Student: What surface does the binder cover on this target, a phage protein?
Target sequence: MALTKINVEIFVEMYDCECCGAYDTVSVTDDKGNDWYYDGHFGGTNCPFPIKTYSIRETKKNARKWYRENGFDAKISVSDKRM
Starting antibody Fv: VH: DVQLQESGPSLVKPSQTLSLTCSVTGDSSRRLSWSWIRKFPGNRLEYMGYVNYREETYYNPSLKSRISITRDTSKNQYYLDLNSVTTEDTATYYCANGNLEYWGQGTLVTVSA VL: DIVLTQSPATLSVTPGNSVSLSCRASQSVYSALHWYQQKSHESPRLLIKYATQSFSGIPSRFSGSGSGTDFTLSINSVETEDFGMYFCQQSYENPQTFGGGTKLEIK

In silico complex, binder last:
Amino acid sequence: MALTKINVEIFVEMYDCECCGAYDTVSVTDDKGNDWYYDGHFGGTNCPFPIKTYSIRETKKNARKWYRENGFDAKISVSDKRM
Amino acid sequence: DVQLQESGPSLVKPSQTLSLTCSVTGDSSRRLSWSWIRKFPGNRLEYMGYVNYREETYYNPSLKSRISITRDTSKNQYYLDLNSVTTEDTATYYCANGNLEYWGQGTLVTVSA
Amino acid sequence: DIVLTQSPATLSVTPGNSVSLSCRASQSVYSALHWYQQKSHESPRLLIKYATQSFSGIPSRFSGSGSGTDFTLSINSVETEDFGMYFCQQSYENPQTFGGGTKLEIK
């Protein structure tokens, strides 16, 4: 059965808090209106697949697996703005 | 956590434009998408559409000629305009994030002459 | 559009007993089926996302099962605070759609 195509964007940023240090945030959006986040400062996430900020490759792999299990062939683009 | 609040008129006359504002506080994530949903009398829920952080939109085809969803990221506000309303547009209107995890309190809009 | 049919329309239960609510999709939505509770004068509250995943802060007595076209929300040992409306919602295909709801009421 052919899977439905879906475009997915993963956006990674580092936020530098003077009192609490640097932490990563990740946003995941797709063209079905889903939006998920990972907040390294508060430890919160609503993303249904694992986000590994130390490995964008592994994160993309986890995303494709989850989307495939839910009927989608995901085209993933990543914007990593951590410097 | 995220808190959403709808605001706007509670009474709109037929043929006019229904305009609502969603104000978001408690979470400054600018990457989230924001959706509008309405609940008709009789407990029927209808997904209206969303706007994402790039200002790209999706509109339910049942509404696409009448609906506009926009955003002002600097104010963390999101707007619904529904043109040419009729009494059939009487409903409680909710804003929510794109995953429908966080919902506003809802605002009842009555369309009546 | 994908039609979600919820049954029963009304479910009467004595607190302490367990219940199951049904949601059937007109075509496969895979696991993209979510459950909400809405009490009088409140906004919808997400209970279960993606068929089986409990949302943050939701009591463990709520659980979801199913995939494809047939889905169930189970409430183990119903409490008085659980009475109200329950809706399923699919996010597999736009427009997203909701079921007609099941009213859970005290017997």
């Amino acid at each position: 059965m052919a899977l439905t195509k879906i475009n997915v964007e993963i956006f990674v940023e580092m936020y530098d808090c003077e009192c609490c240090g640097a932490y990563d945030t990740v946003s995941v959006t797709d063209d079905k209106g889903n939006d998920w986040y990972y907040d390294g400062h508060f430890g919160g996430t609503n993303c249904p697949f694992p986000i590994k900020t130390y490995s964008i490759r592994e994160t993309k792999k986890n995303a494709r697996k989850w989307y495939r299990e839910n009927g989608f062939d995901a085209k993933i683009s990543v914007s990593d703005k951590r410097m | 956590d995220v808190q959403l609040q709808e605001s706007g008129p509670s009474l709109v006359k037929p043929s006019q434009t229904l305009s609502l504002t969603c104000s978001v506080t408690g979470d400054s994530s600018r990457r989230l998408s924001w959706s509008w949903i309405r609940k008709f009398p009789g407990n029927r829920l209808e997904y209206m559409g969303y706007v994402n952080y790039r200002e790209e939109t999706y509109y339910n085809p049942s509404l696409k000629s009448r609906i506009s969803i926009t955003r002002d990221t600097s104010k963390n506000q999101y707007y619904l305009d529904l043109n040419s309303v009729t009494t059939e547009d009487t409903a409680t209107y909710y804003c929510a994030n794109g995953n429908l995890e966080y919902w506003g309190q809802g605002t009842l809009v009555t369309v009546s002459a | 559009d994908i039609v979600l049919t919820q049954s029963p329309a009304t479910l009467s239960v004595t607190p302490g007993n367990s219940v199951s609510l049904s949601c059937r999709a007109s075509q496969s939505v895979y696991s993209a089926l979510h459950w909400y509770q809405q009490k009088s004068h409140e906004s919808p509250r997400l209970l279960i996302k993606y068929a089986t995943q409990s949302f943050s802060g939701i009591p463990s007595r709520f659980s979801g099962s199913g995939s494809g076209t047939d889905f169930t929300l189970s409430i183990n040992s119903v409490e008085t605070e659980d009475f109200g409306m329950y809706f399923c919602q699919q996010s597999y295909e736009n427009p997203q759609t909701f079921g007609g709801g099941t009213k859970l009421e005290i017997k």

Tutor: It covers strands carrying the acidic E9, E13 and D35 and the aromatic F11, W36 and F72, the loops around K32 and N46, and a helix bearing W66 and N70. Numbering is sequential along each chain, and antibody residues are marked VH or VL. All structures, and all judgments of whether binding rises, falls or holds, are computed rather than measured.

Student: Does VH Y102I reduce the binder's affinity for the target?

Tutor: No, predicted affinity seems steady. This CDR-H3 tyrosine only grazes target Y37, and isoleucine finds no lasting contact, so the ring probably contributes little. The parent sequence, meaning the best design so far, stays unchanged.

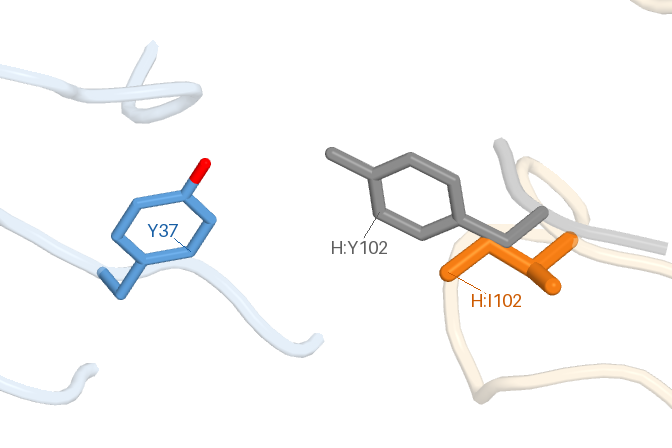
VH Y102I beside target Y37, with the old side chain gray, the new one orange and the target's residues blue. In every panel, a dashed line is a polar contact in that particular model; a bond that most other predictions lack is treated as absent in the text.

Student: What is the expected affinity change for the VH N99R variant?

Tutor: A decrease. In CDR-H3, asparagine hydrogen-bonds with target D35, backbone included, and rests against W36. Arginine might seem a natural partner for an aspartate, but it yields no reliable pose, perhaps because it is too long for such close contacts.

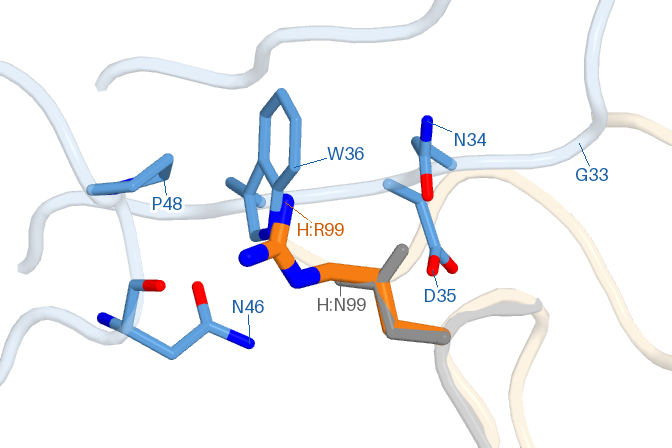
VH N99R laid onto the parent's pose, near target D35 and W36.

Student: What's the binding verdict on VH S33G?

Tutor: Unfavorable: weaker predicted binding, with an uncertain pose. This CDR-H1 serine bonds to target D35 through its backbone. Glycine keeps that backbone, but its flexibility may make the bond harder to hold.

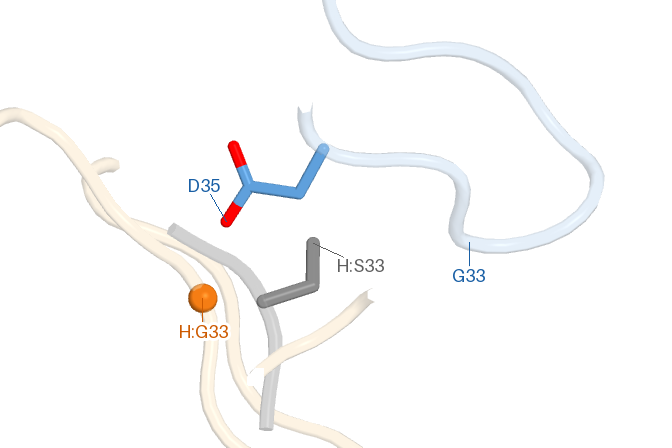
VH S33G with target G33 and D35.

Student: Does VH R31S reduce affinity?

Tutor: Yes, it seems to decrease in the prediction. The CDR-H1 arginine lies against target F11 and S27 and forms a salt bridge with E13. The variant cannot be placed with confidence, but serine has neither the reach nor the charge for that role.

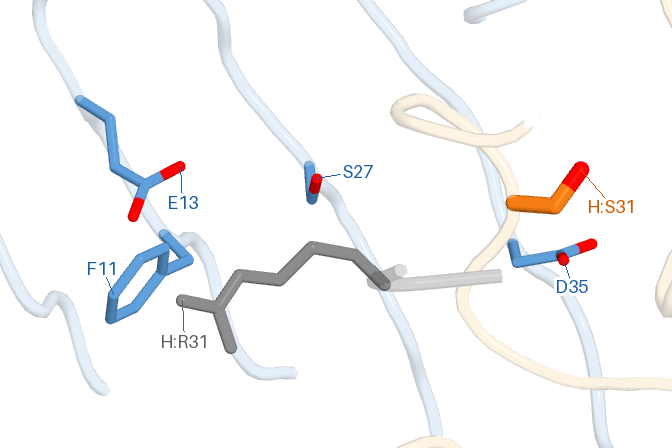
VH R31S laid onto the parent's pose, near target F11, E13 and S27.

Student: What is the expected change for VL Y50V?

Tutor: A decrease. This CDR-L2 tyrosine sits against two target tryptophans, W36 and W66. No dependable pose emerges with valine, which is probably too small to replace a broad aromatic face.

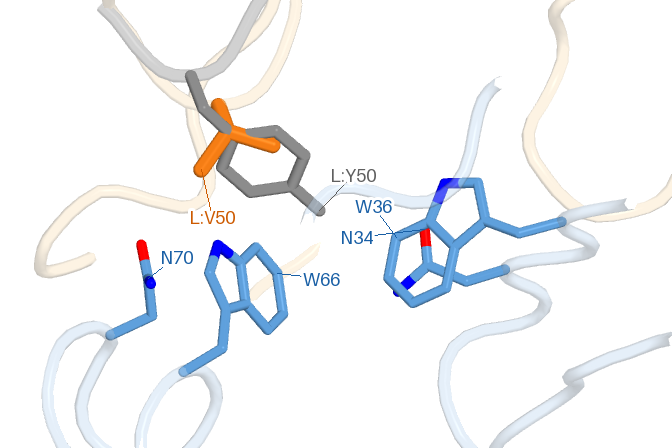
VL Y50V near target W36 and W66.

Student: What's the verdict on VL N94D?

Tutor: Unfavorable: binding is predicted to weaken, and the pose is unresolved. The CDR-L3 asparagine merely brushes target D31 and K32, so its contacts explain little. The new negative charge might be repelled by D31, despite the neighboring lysine.

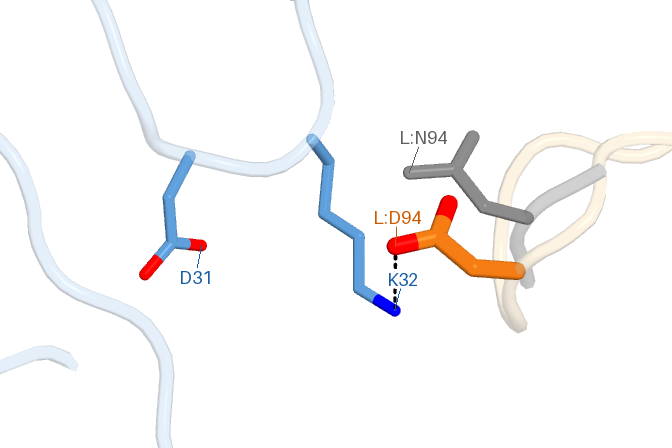
VL N94D beside target D31 and K32.

Student: Does VL Y92L reduce affinity?

Tutor: Yes, computed affinity seems to drop. The tyrosine, also in CDR-L3, leans on target F72. Leucine is hydrophobic but gives no convincing pose, which suggests that a flat ring suits this spot better.

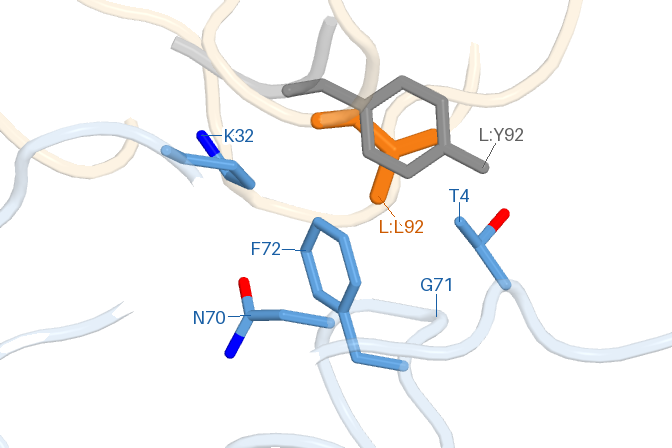
VL Y92L near target K32 and F72.

Student: What is the expected change for VH L32F/G98S with VL Y50E?

Tutor: A decrease, with no clear pose. In the parent, VH L32 touches target D35, and VH G98 skims G33 and D35. Both gain bulk, while the VL ring against target W36 and W66 becomes an acid. Any of the three could be responsible.

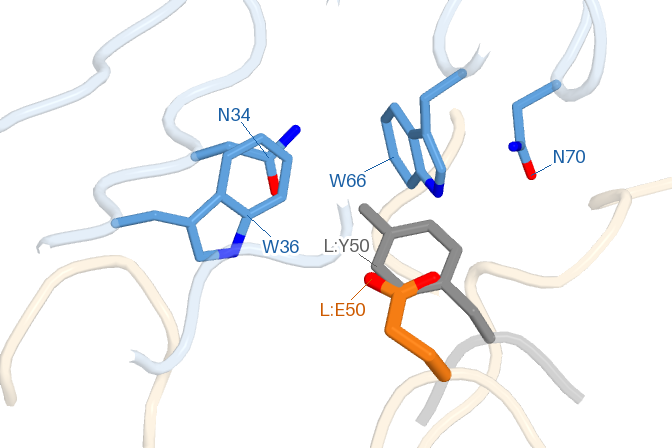
The VL Y50E replacement near target W36 and W66.

Student: What's the verdict on VH R54K with VL Y30L/N94D?

Tutor: Unfavorable: weaker modelled binding and a doubtful pose. VH R54 in CDR-H2 pairs with target E9, and lysine preserves its charge. VL Y30 in CDR-L1 covers target N70 and G71, and leucine offers less surface. Since VL N94D is unfavorable alone, the other two cannot be judged from this variant.

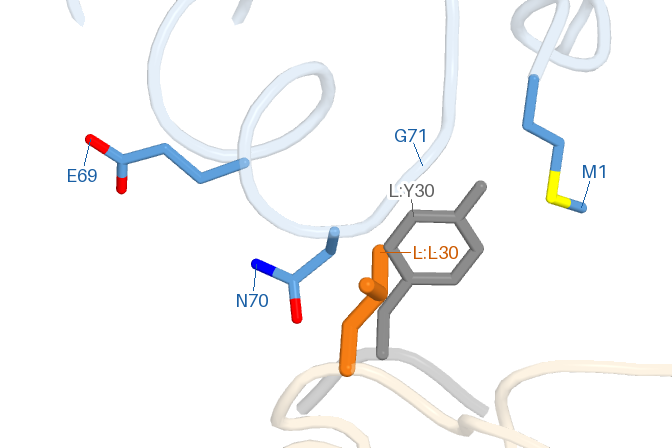
The VL Y30L replacement near target N70 and G71.

Student: Does VH R54Y with VL Y92F/Q96I reduce affinity?

Tutor: Yes, it seems to fall, and the prediction settles on no firm pose. Tyrosine cannot form the salt bridge to target E9, VL F92 retains a ring for target F72, and isoleucine replaces a glutamine that hardly reaches target K32. The lost charge is a plausible cause, though it is not isolated.

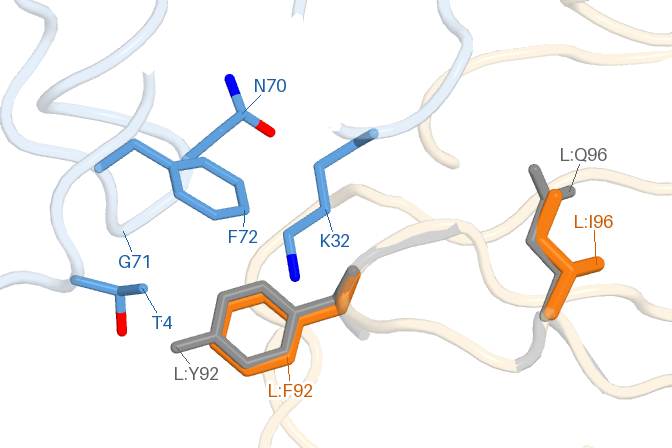
VL Y92F/Q96I laid onto the parent's pose, near target K32 and F72.

Student: What is the expected change for VH N99G?

Tutor: A decrease. Glycine removes the amide that bonds to the backbone of target D35, and the pose becomes unreliable. With arginine also unfavorable, this position appears to need a short polar side chain. The starting design is still the parent sequence.

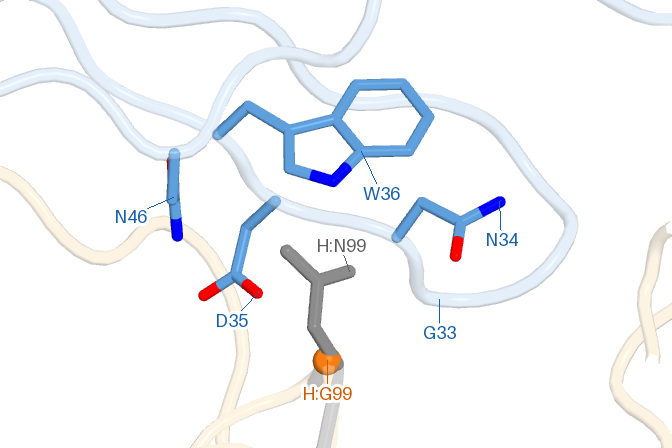
VH N99G laid onto the parent's pose, near target D35 and W36.

Student: What's the verdict on VH R30P/L32A with VL Y92F?

Tutor: Favorable: stronger predicted binding, so this becomes the parent sequence. VL F92 stays against target F72 and adds a backbone hydrogen bond to K32. Neither arginine nor proline at VH 30 holds a steady contact, but neighboring VH S29 now meets target Y37. VH A32 scarcely reaches target D35, and VH N99 also packs less against it. Proline and alanine may reshape CDR-H1, but no single replacement can take the credit.

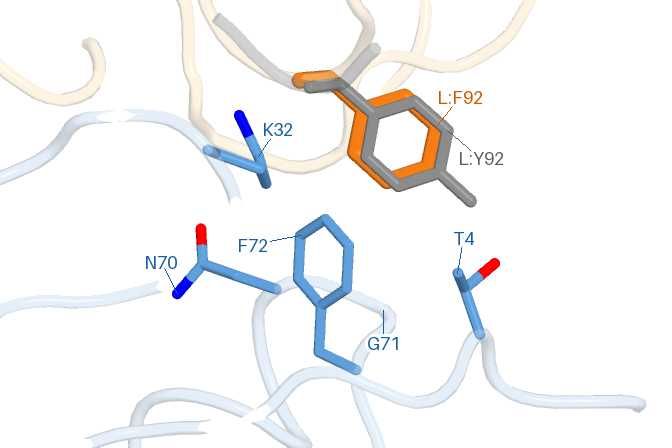
The VL Y92F replacement near target K32 and F72.

Student: Does VH R54K, on its own, reduce affinity?

Tutor: No, predicted affinity seems to increase, and the lysine is carried forward. Both residues form a salt bridge with target E9, so the contacts do not explain the gain. It does suggest that the earlier variant containing this lysine suffers from its VL replacements.

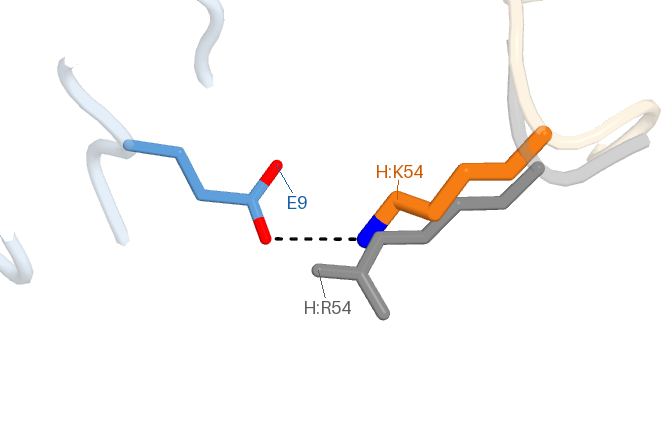
VH R54K beside target E9.

Student: What is the expected change for VH Y50R?

Tutor: A large decrease. Like the CDR-H2 tyrosine, arginine lies against target K32 and G33, and it adds a hydrogen bond to the D31 backbone. Elsewhere, contacts appear with target N34 and G71, while VH S29 leaves Y37. Those changes hardly account for the drop. Perhaps a partly buried positive charge beside target K32 costs more than the new bonds repay.

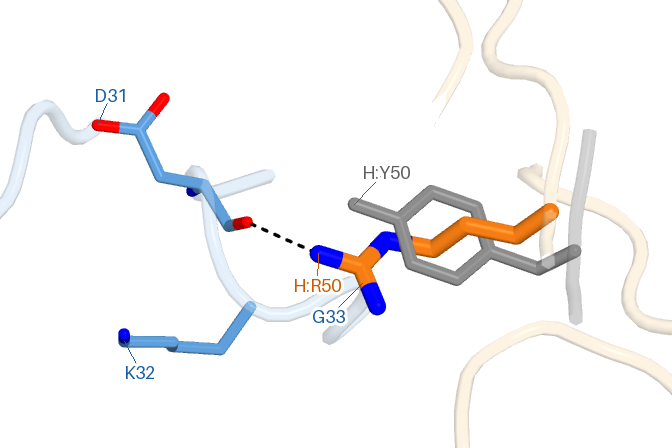
VH Y50R with target D31, K32 and G33.

Student: What's the verdict on VH N99D?

Tutor: Unfavorable: much weaker predicted binding, without a trustworthy pose. Asparagine hydrogen-bonds to the backbone of target D35. Aspartate has nearly the same shape, but it lacks a side-chain donor and brings negative charge toward another acid. All three replacements here point to a need for the short, neutral amide.

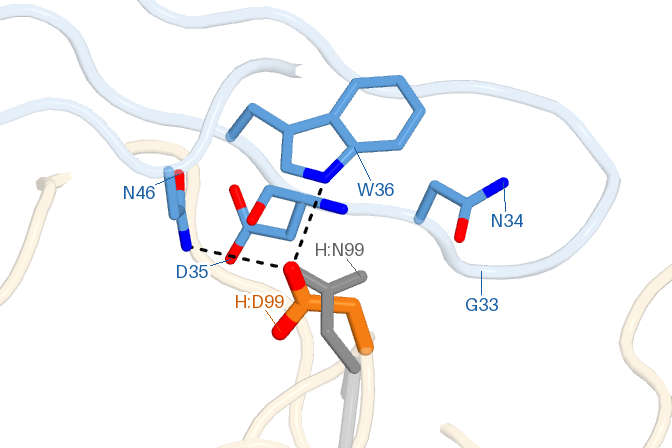
VH N99D near target D35 and W36.

Student: Does VH A32L/G98Q with VL S31N reduce affinity?

Tutor: Yes, computed affinity seems to fall sharply, and the pose is uncertain. All three parent residues make only glancing contact: VH A32 with target D35, VH G98 with G33 and D35, and VL S31 with N70. Each replacement is larger, so crowding is possible. The starting design accommodates VH L32, which makes the other two likelier suspects.

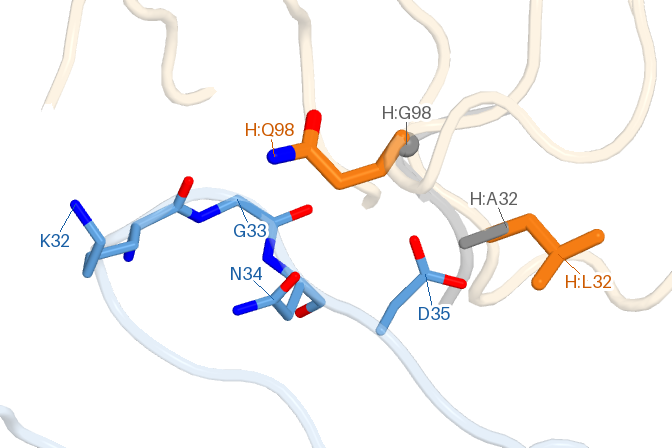
VH G98Q and A32L laid onto the parent's pose, near target G33 and D35.

Student: What is the expected change for VH R31I?

Tutor: A large decrease, with no secure pose. Isoleucine could offer a hydrophobic surface to target F11, but it cannot pair with E13. Together with the serine result, this suggests that arginine's length and charge matter here.

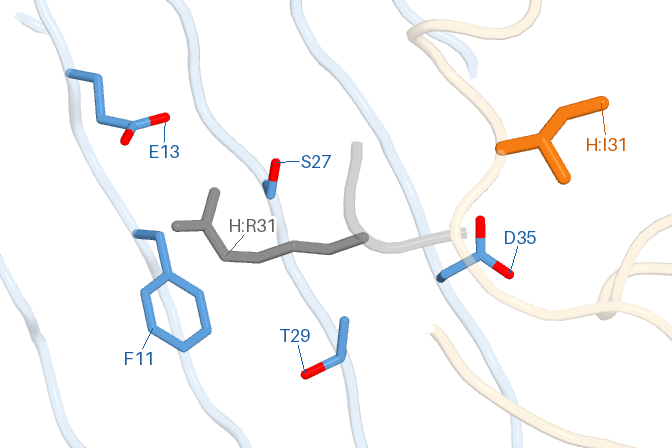
VH R31I laid onto the parent's pose, near target F11, E13 and S27.

Student: What's the verdict on VL A32L?

Tutor: Favorable: much stronger predicted binding, and the replacement is kept. In CDR-L1, alanine only just reaches target N70, whereas leucine packs against both W66 and N70. Hydrogen bonds also appear from VL Y50 to target W36, from VH Y50 to the target G33 backbone, and from VL N94 to the target K32 backbone. Leucine probably fills a gap beside the helix and helps the surrounding loops settle.

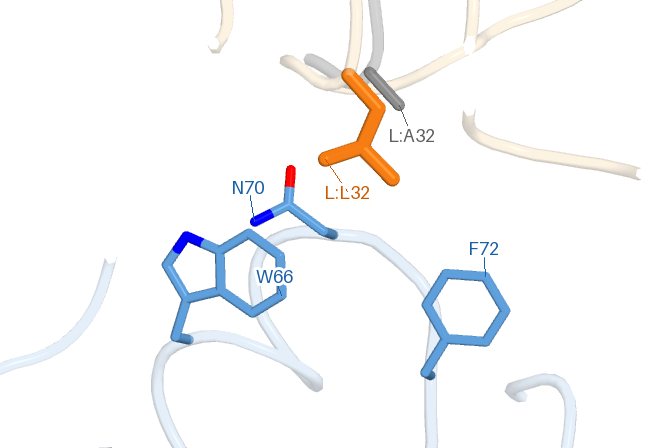
VL A32L with target W66, N70 and F72.

Student: Which design is best overall?

Tutor: That one, carrying VH R30P/L32A/R54K and VL A32L/Y92F. It is predicted to bind far better than the starting design, and its modelled interface is confident.
Final sequence: VH: DVQLQESGPSLVKPSQTLSLTCSVTGDSSPRASWSWIRKFPGNRLEYMGYVNYKEETYYNPSLKSRISITRDTSKNQYYLDLNSVTTEDTATYYCANGNLEYWGQGTLVTVSA VL: DIVLTQSPATLSVTPGNSVSLSCRASQSVYSLLHWYQQKSHESPRLLIKYATQSFSGIPSRFSGSGSGTDFTLSINSVETEDFGMYFCQQSFENPQTFGGGTKLEIK

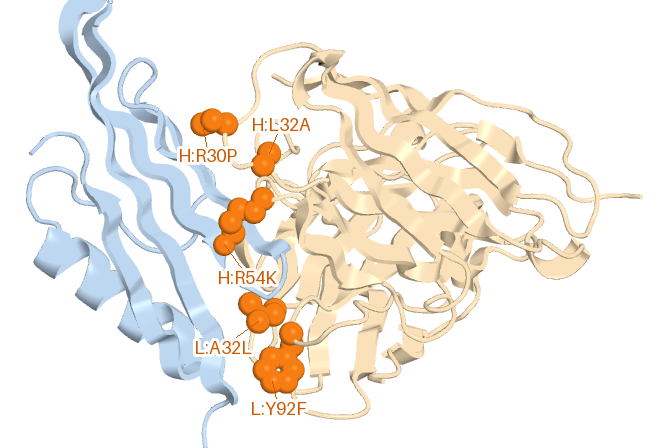
The final complex, with the target pale blue, the binder pale orange and the side chains that differ from the start as orange spheres.

Student: So what does this target want from a binder?

Tutor: On the acidic strands, the predictions favor positive partners: arginine at VH 31 for target E13 and lysine at VH 54 for E9, which VH Y53 also hydrogen-bonds. Target D35 is better served by neutral hydrogen bonding, from asparagine at VH 99 and the backbone of serine at VH 33.

The aromatic patch favors rings and hydrophobic bulk: tyrosine at VL 50 for target W36 and W66, leucine at VL 32 for W66 and N70, and an aromatic residue at VL 92 for F72. Tyrosine at VH 50 suits target K32 and G33.

The predictions argue against aspartate at VH 99 or VL 94, arginine at VH 50 or VH 99, glycine at VH 33 or VH 99, an uncharged residue at VH 31, and trading the rings at VL 50 or VL 92 for aliphatic side chains. Enlarging VH G98 also looks risky, though that evidence comes only from combined replacements.